Biochemist: A tyrosine on one of the target's strands offers its ring to the binder's first helix. The target is a phage head completion protein from Eubacteriales, and the design is an 81-residue minibinder.

Target sequence: MSAIIRNFKPYTLQKRTKKQNKSGQWVYDWEDVKTIDIAIYPANYTILTSANQKYAESTNTGLTPEKDIKAEINRIYVNDNEVYEITFSNPIGKFTQLYLKQVIFNG

Starting binder: DEDDVEIKLLILILEFLDFGEDEKEEQEKVLKEIKDLIKDFDSPEFLKQFKEIVKSGGSSKEEAEEAFDKILDIFEEFEEE

The two are predicted to dock like this:
Amino acid sequence: MSAIIRNFKPYTLQKRTKKQNKSGQWVYDWEDVKTIDIAIYPANYTILTSANQKYAESTNTGLTPEKDIKAEINRIYVNDNEVYEITFSNPIGKFTQLYLKQVIFNG
Amino acid sequence: DEDDVEIKLLILILEFLDFGEDEKEEQEKVLKEIKDLIKDFDSPEFLKQFKEIVKSGGSSKEEAEEAFDKILDIFEEFEEE
């Protein structure tokens, strides 16, 4: 096992799904897909200051061997108070590069 | 410590590859950060593959991805020491 893998931590990959609520209205909800390994780091200052909209509001970058991650469909679940929204997902080589926005829920 | 440098370097290389033609200033800033990190590297094979990434990164995604994968193999060898 490579030392690169030692930098990975497990996170739950979630997907947005469409459900009917009690009133019969269609709403979106998040369902667990699987556990994936991601190395998450603070975003580079060049990314933080970029005018490019695909990086907009990104706080972090990530690297993962998981290939089937889509920004409009998925998010990264850490715990009940913390998720990473995916701003952009860029599969390249053996890995997927993620641009992430940390979202903290307090209370 | 070496793991942190290697993963940070991989992330920066991927950022370098991701910039478009209208983002050359940003791309050059990231390239400078990469060069600063690798200035003391003494791996001829890594430097060869990094030069391929810089040469092909704006024009050939396939060649850049191949070079990136070879850098991953090189870093696995570093980590096995």

What kind of evidence do we have?

Structural biologist: Structures and outcomes alike are computed, not measured, with each effect on binding predicted by scoring a model of the interface.

Biochemist: How does the first round, L14F/V30A, fare?

Structural biologist: It is disfavored by the calculation. Leu14, in the binder's first helix, rests against the target's Ile92 and Gln97, while Val30, in the second, meets target Thr46. The variant cannot be placed reliably, so its contacts explain nothing, and neither change can be singled out. The starting design remains the baseline.

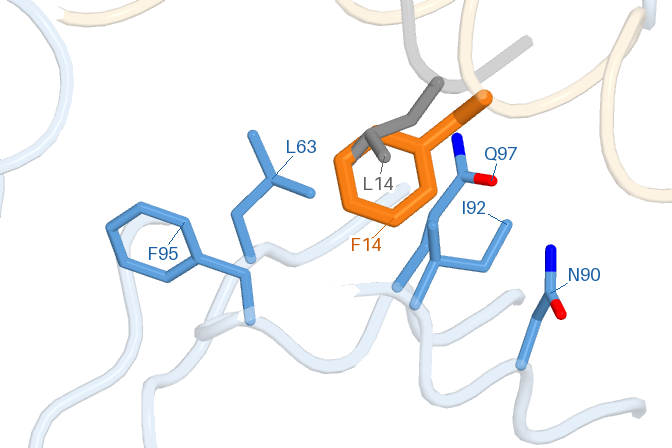
L14F beside target Ile92 and Gln97, with the old side chain gray, the new one orange and target residues blue. The close-ups each come from a single predicted structure, whose polar contacts are dashed; the description keeps to bonds found in a majority of the models.

Biochemist: What about E79I, in the binder's tail?

Structural biologist: The predicted effect is negative. Glu79 lies against target Ser2 and hydrogen-bonds to the backbone of target Ala3. An isoleucine side chain cannot make that bond, but with no dependable model of the complex, the explanation is tentative.

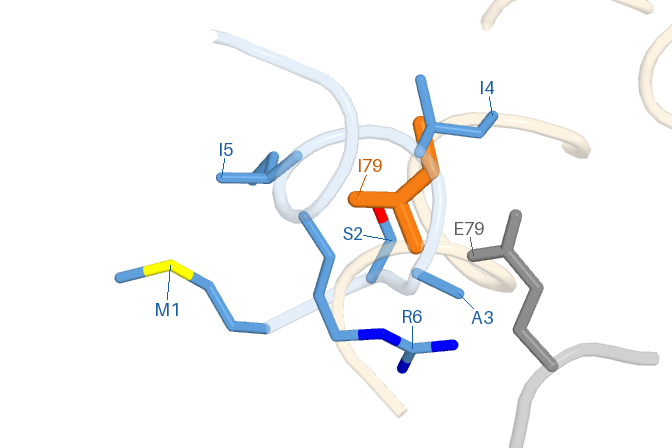
E79I near target Ser2 and Ala3, with the variant laid onto the earlier design's pose.

Biochemist: And E15T, in the first helix?

Structural biologist: It is about level by the score, so the baseline stands. Threonine keeps glutamate's contact with target Ile47 and adds a hydrogen bond to target Gln97. An extra bond need not pay, since polar groups must give up water to form it.

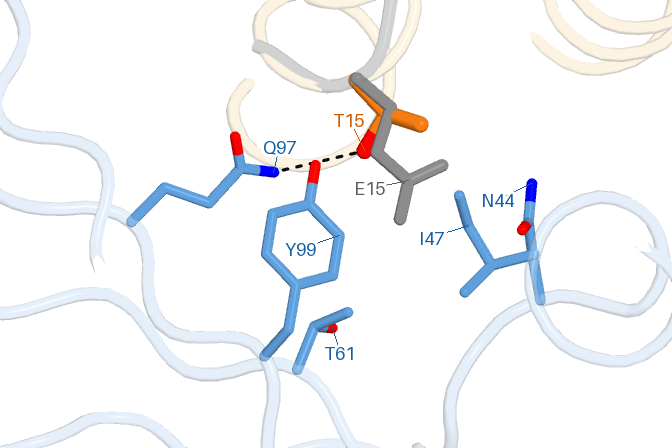
E15T with target Ile47 and Gln97.

Biochemist: What does L14A do?

Structural biologist: It is predicted to strengthen binding greatly, and becomes the baseline. Alanine gives up leucine's contact with target Ile92 but still touches target Gln97, and its backbone now hydrogen-bonds to target Asn90. Binder Phe68 picks up Ile92, and binder Ile7 reaches target Phe8. I infer that a smaller side chain lets the helix settle more snugly.

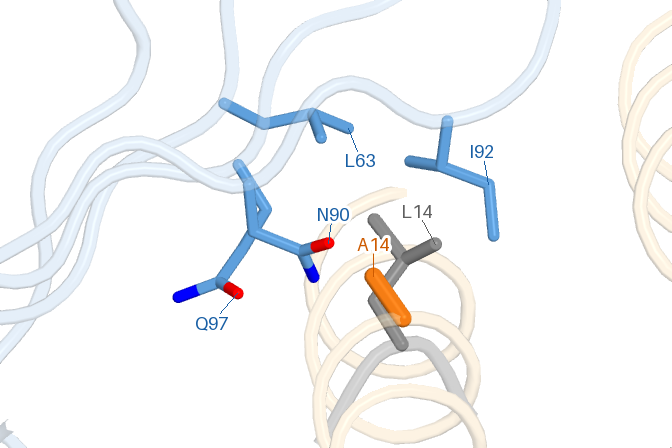
L14A among target Asn90, Ile92 and Gln97.

Biochemist: How about D3M, in the binder's opening loop?

Structural biologist: That is inferior by the score. Asp3 has a backbone hydrogen bond to target Asn7, whereas methionine leans on target Tyr41. Nonpolar contact at a flexible chain end may be too little to repay the lost bond.

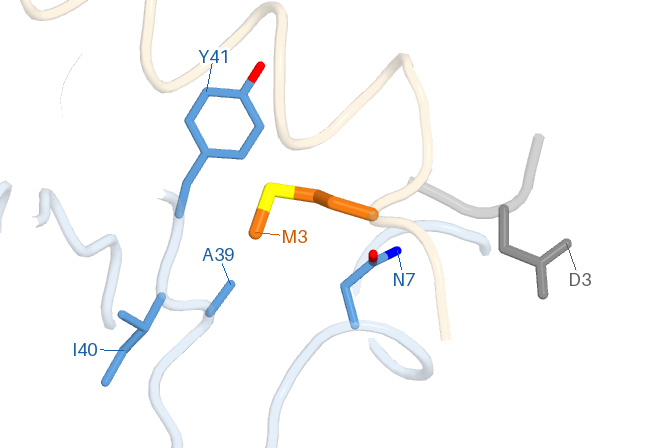
D3M near target Asn7 and Tyr41, with the old binder laid onto the new pose.

Biochemist: What comes of D18Y/E26Q, spanning the first two helices?

Structural biologist: The calculation disfavors it. Asp18 forms a salt bridge with target Lys54 and a hydrogen bond with target Tyr99. Tyrosine loses both and lies against the target's Lys54, Phe88 and Asn90. Gln26 touches target Thr46 as glutamate does, so I suspect position 18, though the pair cannot prove it.

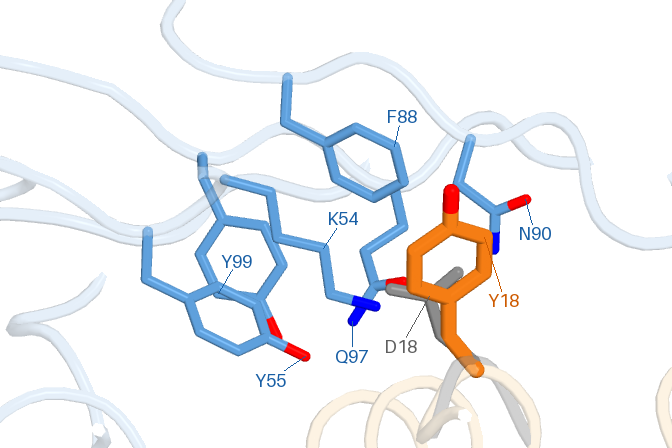
D18Y with target Lys54, Phe88, Asn90 and Tyr99.

Biochemist: And K29R/D69S?

Structural biologist: The predicted effect is strongly negative. Position 29, in the second helix, only grazes the target with either side chain. Asp69, in the fourth, sits against the target's Gly93 and Lys94 and hydrogen-bonds to the Lys94 backbone, while serine makes no lasting contact. Losing that hold on the loop is the likelier cause.

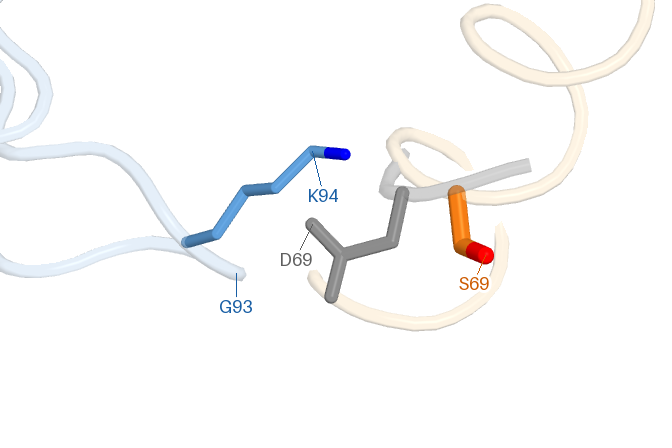
D69S beside target Gly93 and Lys94.

Biochemist: I11L/L17I swaps isomers in the first helix. What happens?

Structural biologist: The pair is favored by the calculation, and both changes join L14A in the baseline. Leu11 keeps isoleucine's contacts with the target's Tyr41, Thr61 and Leu63 and adds Gly62. Position 17 touches target Ile92 either way. Leucine's branching may suit the flat surface at the glycine, but neither change is tested alone.

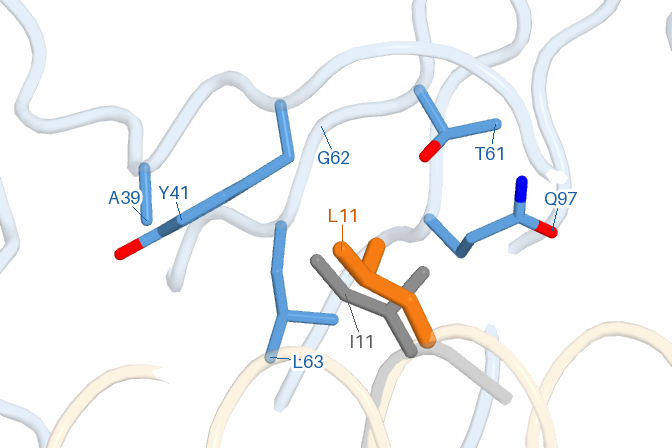
I11L with target Tyr41, Thr61, Gly62 and Leu63.

Biochemist: What about E76N, in the fourth helix?

Structural biologist: Predicted binding is essentially unchanged, and Glu76 stays. Both side chains touch target Ile4, which suggests that this spot has no particular need for a negative charge.

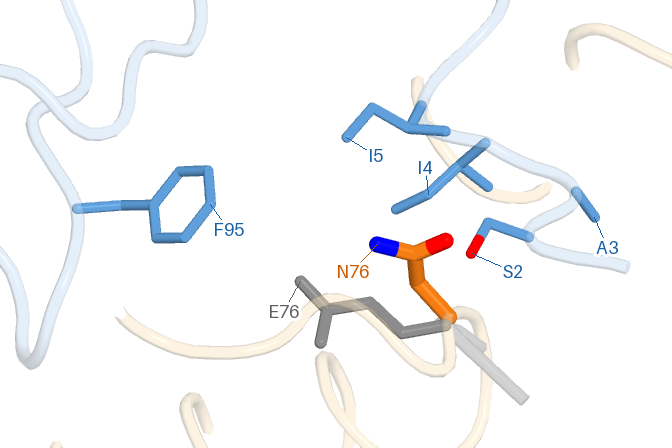
E76N near target Ile4, Ile5 and Phe95.

Biochemist: How does K29I fare?

Structural biologist: It is predicted to weaken binding. In this baseline Lys29 rests on target Thr46, which isoleucine only brushes, perhaps for lack of reach. Farther away, the backbone bond from binder Ala14 to target Asn90 also disappears.

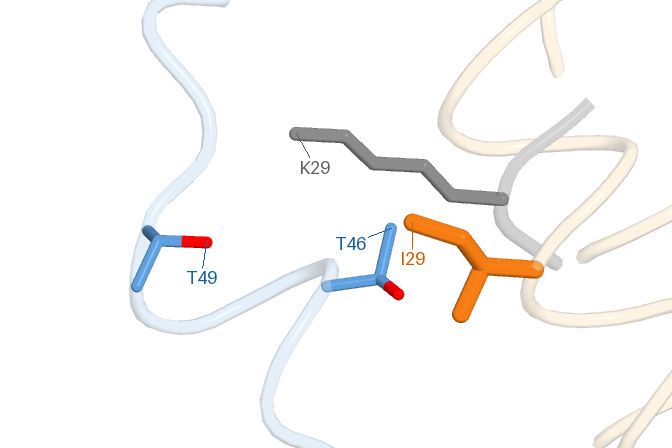
K29I beside target Thr46 and Thr49.

Biochemist: E26R reverses a charge. What follows?

Structural biologist: It is inferior to the baseline by the score. Glu26 touches target Thr46 and hydrogen-bonds to target Ser50. Arginine bonds to the target's Thr46 and Thr49 instead, but binder Leu11, Leu12 and Ala14 all lose contacts. Accommodating it may disturb the first helix.

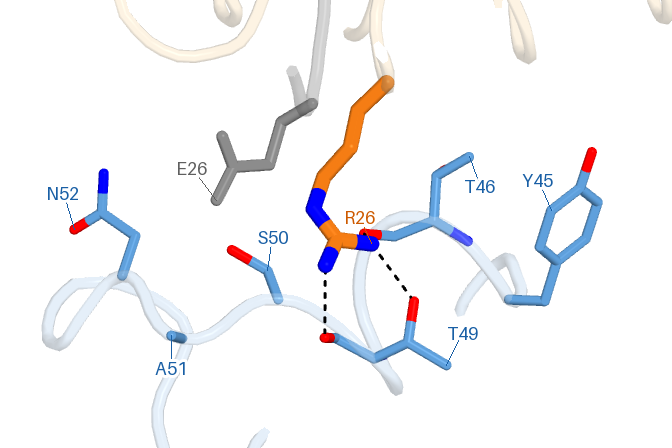
E26R with target Thr46, Thr49 and Ser50.

Biochemist: What does the round with D18H/E76W show?

Structural biologist: The predicted effect is positive, and both changes enter the baseline. His18 gives up the salt bridge to target Lys54, but nestles among the target's Tyr55, Phe88, Asn90 and Tyr99, hydrogen-bonding to the tyrosines. Where Glu76 touches only target Ile4, tryptophan also covers the target's Ile5, Phe8 and Phe95. Each ring plausibly suits its aromatic surroundings, though the credit cannot be divided.

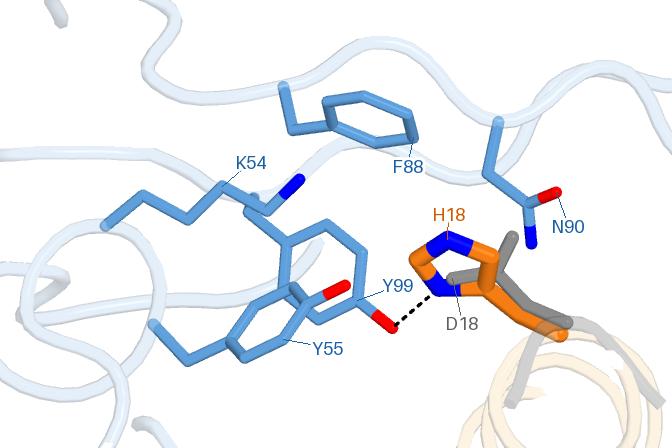
D18H among target Tyr55, Phe88, Asn90 and Tyr99.

Biochemist: And H18R/E26A?

Structural biologist: The calculation finds little difference, so the baseline holds. Arginine keeps the target's Phe88 and Asn90 but loses the tyrosines, and Ala26 loses the bond to target Ser50. Binder Ala14 regains its bond to Asn90, which may compensate, but the contacts do not fully explain the tie.

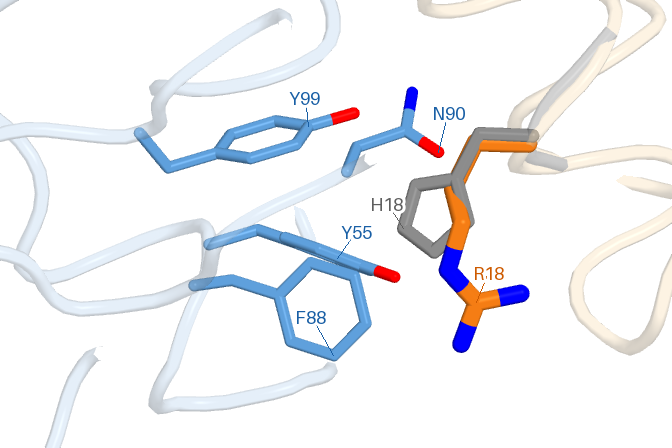
H18R with target Tyr55, Phe88, Asn90 and Tyr99.

Biochemist: How does D3M behave on this baseline?

Structural biologist: The calculation disfavors it again. Here the backbone of Asp3 bonds to target Ser2. Methionine drops that bond and lies on target Tyr41, while binder Asp4 loses its hold on the same tyrosine. The new side chain may simply displace a useful neighbor.

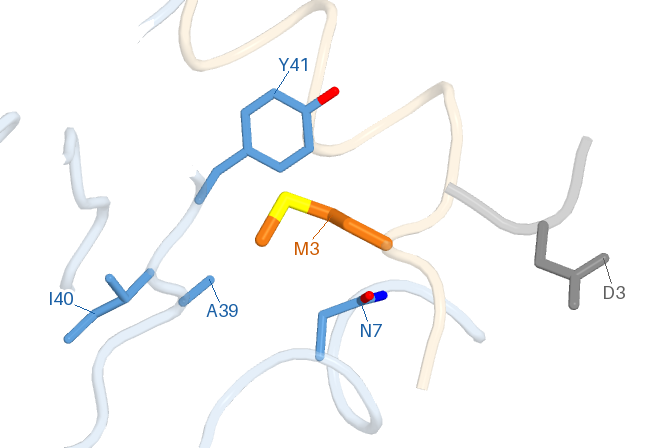
D3M beside target Asn7 and Tyr41, with the old binder superimposed on the new pose.

Biochemist: What about E6A/E26A?

Structural biologist: The pair is predicted to weaken binding. Binder position 6, early in the first helix, hardly meets the target before or after. Ala26 loses target Ser50 and most of its contact with target Thr46, and binder His18 parts from target Tyr99. Since E26A also appears in a neutral round, its cost may depend on its partner.

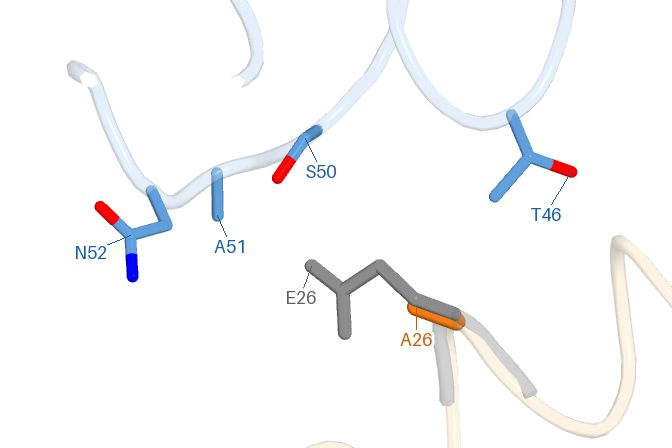
E26A near target Thr46 and Ser50.

Biochemist: And E26Y/F75L?

Structural biologist: It is far inferior by the score. Tyr26 leaves the target's Thr46 and Ser50 for Ile47, forfeiting glutamate's hydrogen bond. In the fourth helix, Phe75 presses on target Ile4, which leucine scarcely reaches. Loosening two distant parts of the interface together may explain the size of the drop.

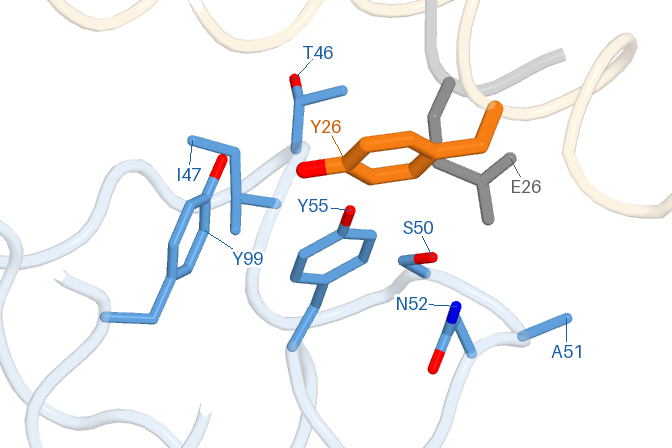
E26Y with target Thr46, Ile47 and Ser50.

Biochemist: What is the result for E6L/L11S?

Structural biologist: It is heavily disfavored by the calculation. Leu6 gains a firmer contact with target Ile4. Ser11 hydrogen-bonds to the target's Tyr41 and Gln97 but gives up leucine's packing on the target's Thr61, Gly62 and Leu63. Polar bonds probably cannot replace that nonpolar cover, although E6L may contribute.

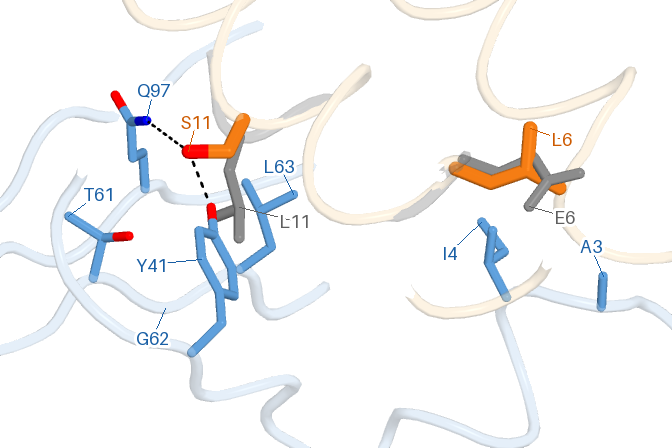
L11S and E6L with target Ile4, Tyr41, Leu63 and Gln97.

Biochemist: How about E6D/F19M?

Structural biologist: That is predicted to weaken binding sharply. Asp6 comes up against target Ile4. Phe19, in the first helix, fits among the target's Thr46, Ile47, Tyr55 and Tyr99, whereas methionine only skims that surface. I suspect the broad, rigid ring is what is missed, though the changes are not separated.

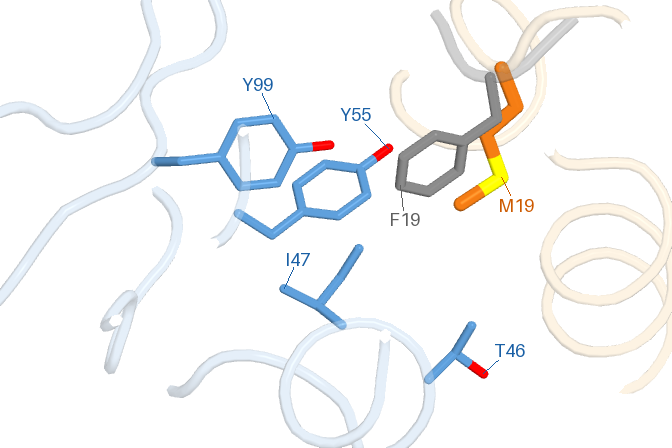
F19M among target Thr46, Ile47, Tyr55 and Tyr99.

Biochemist: And V30T?

Structural biologist: The predicted effect is negative. Val30 sits against target Thr46 and bonds to it through the backbone. Threonine has a similar shape, yet makes only glancing contact, and binder His18 loses target Tyr55. A methyl apparently serves better here than a hydroxyl.

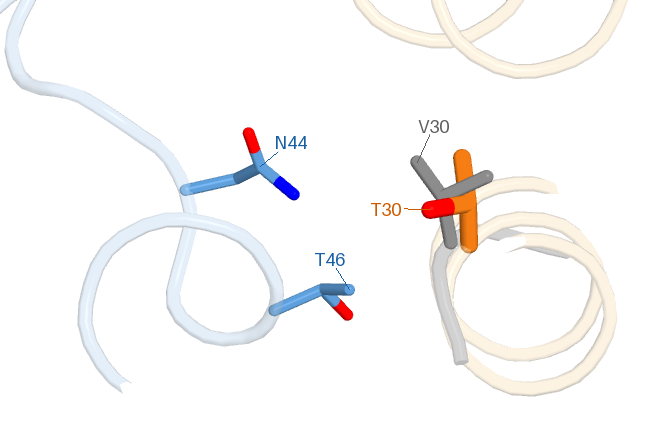
V30T beside target Asn44 and Thr46.

Biochemist: Which design comes out best overall?

Structural biologist: The one carrying I11L/L14A/L17I/D18H/E76W. It is far superior to the start by the score, and its interface is modelled with confidence, though whether it really binds is unknown.

Its sequence: DEDDVEIKLLLLIAEFIHFGEDEKEEQEKVLKEIKDLIKDFDSPEFLKQFKEIVKSGGSSKEEAEEAFDKILDIFWEFEEE

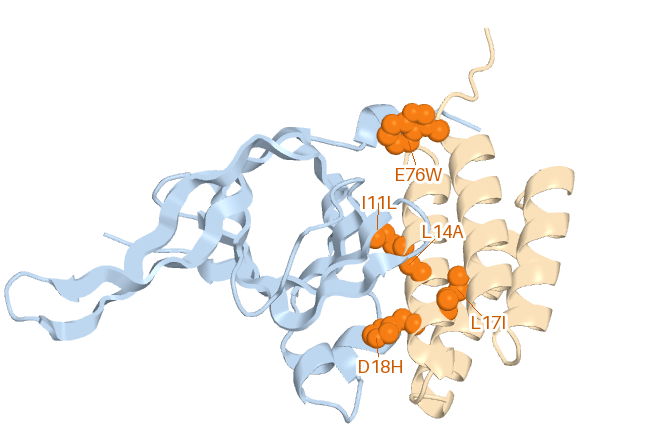
The whole final complex, with the target pale blue, the binder pale orange and side chains that differ from the start as orange spheres.

Biochemist: So what does this target want from a binder?

Structural biologist: The predictions favor a first helix lying snugly along the target's strands. The clearest lesson is a small side chain at binder position 14, where alanine alone gives a large computed gain. Around it, the binder's nonpolar Ile7 and Leu11 cover target Tyr41 and Leu63, Ile17 meets target Ile92, and the rings of His18 and Phe19 engage target Tyr55 and Tyr99.

On the second helix, the predictions favor keeping Glu26, the long Lys29 and the nonpolar Val30 around target Thr46. On the fourth, they favor Asp69 at the backbone of target Lys94, and large aromatics at 75 and 76 by target Ile4. The preferences at 11, 17, 18, 19, 69, 75 and 76 rest on paired changes and are less certain, and Ile7 is never varied.

The calculation argues against bulk at binder position 14, a small polar residue at 11, removing the rings at 19 or 75, shortening Asp69, methionine at 3 and arginine at 26. Several disfavored variants gain hydrogen bonds, so any new contact has to be weighed against the packing it displaces.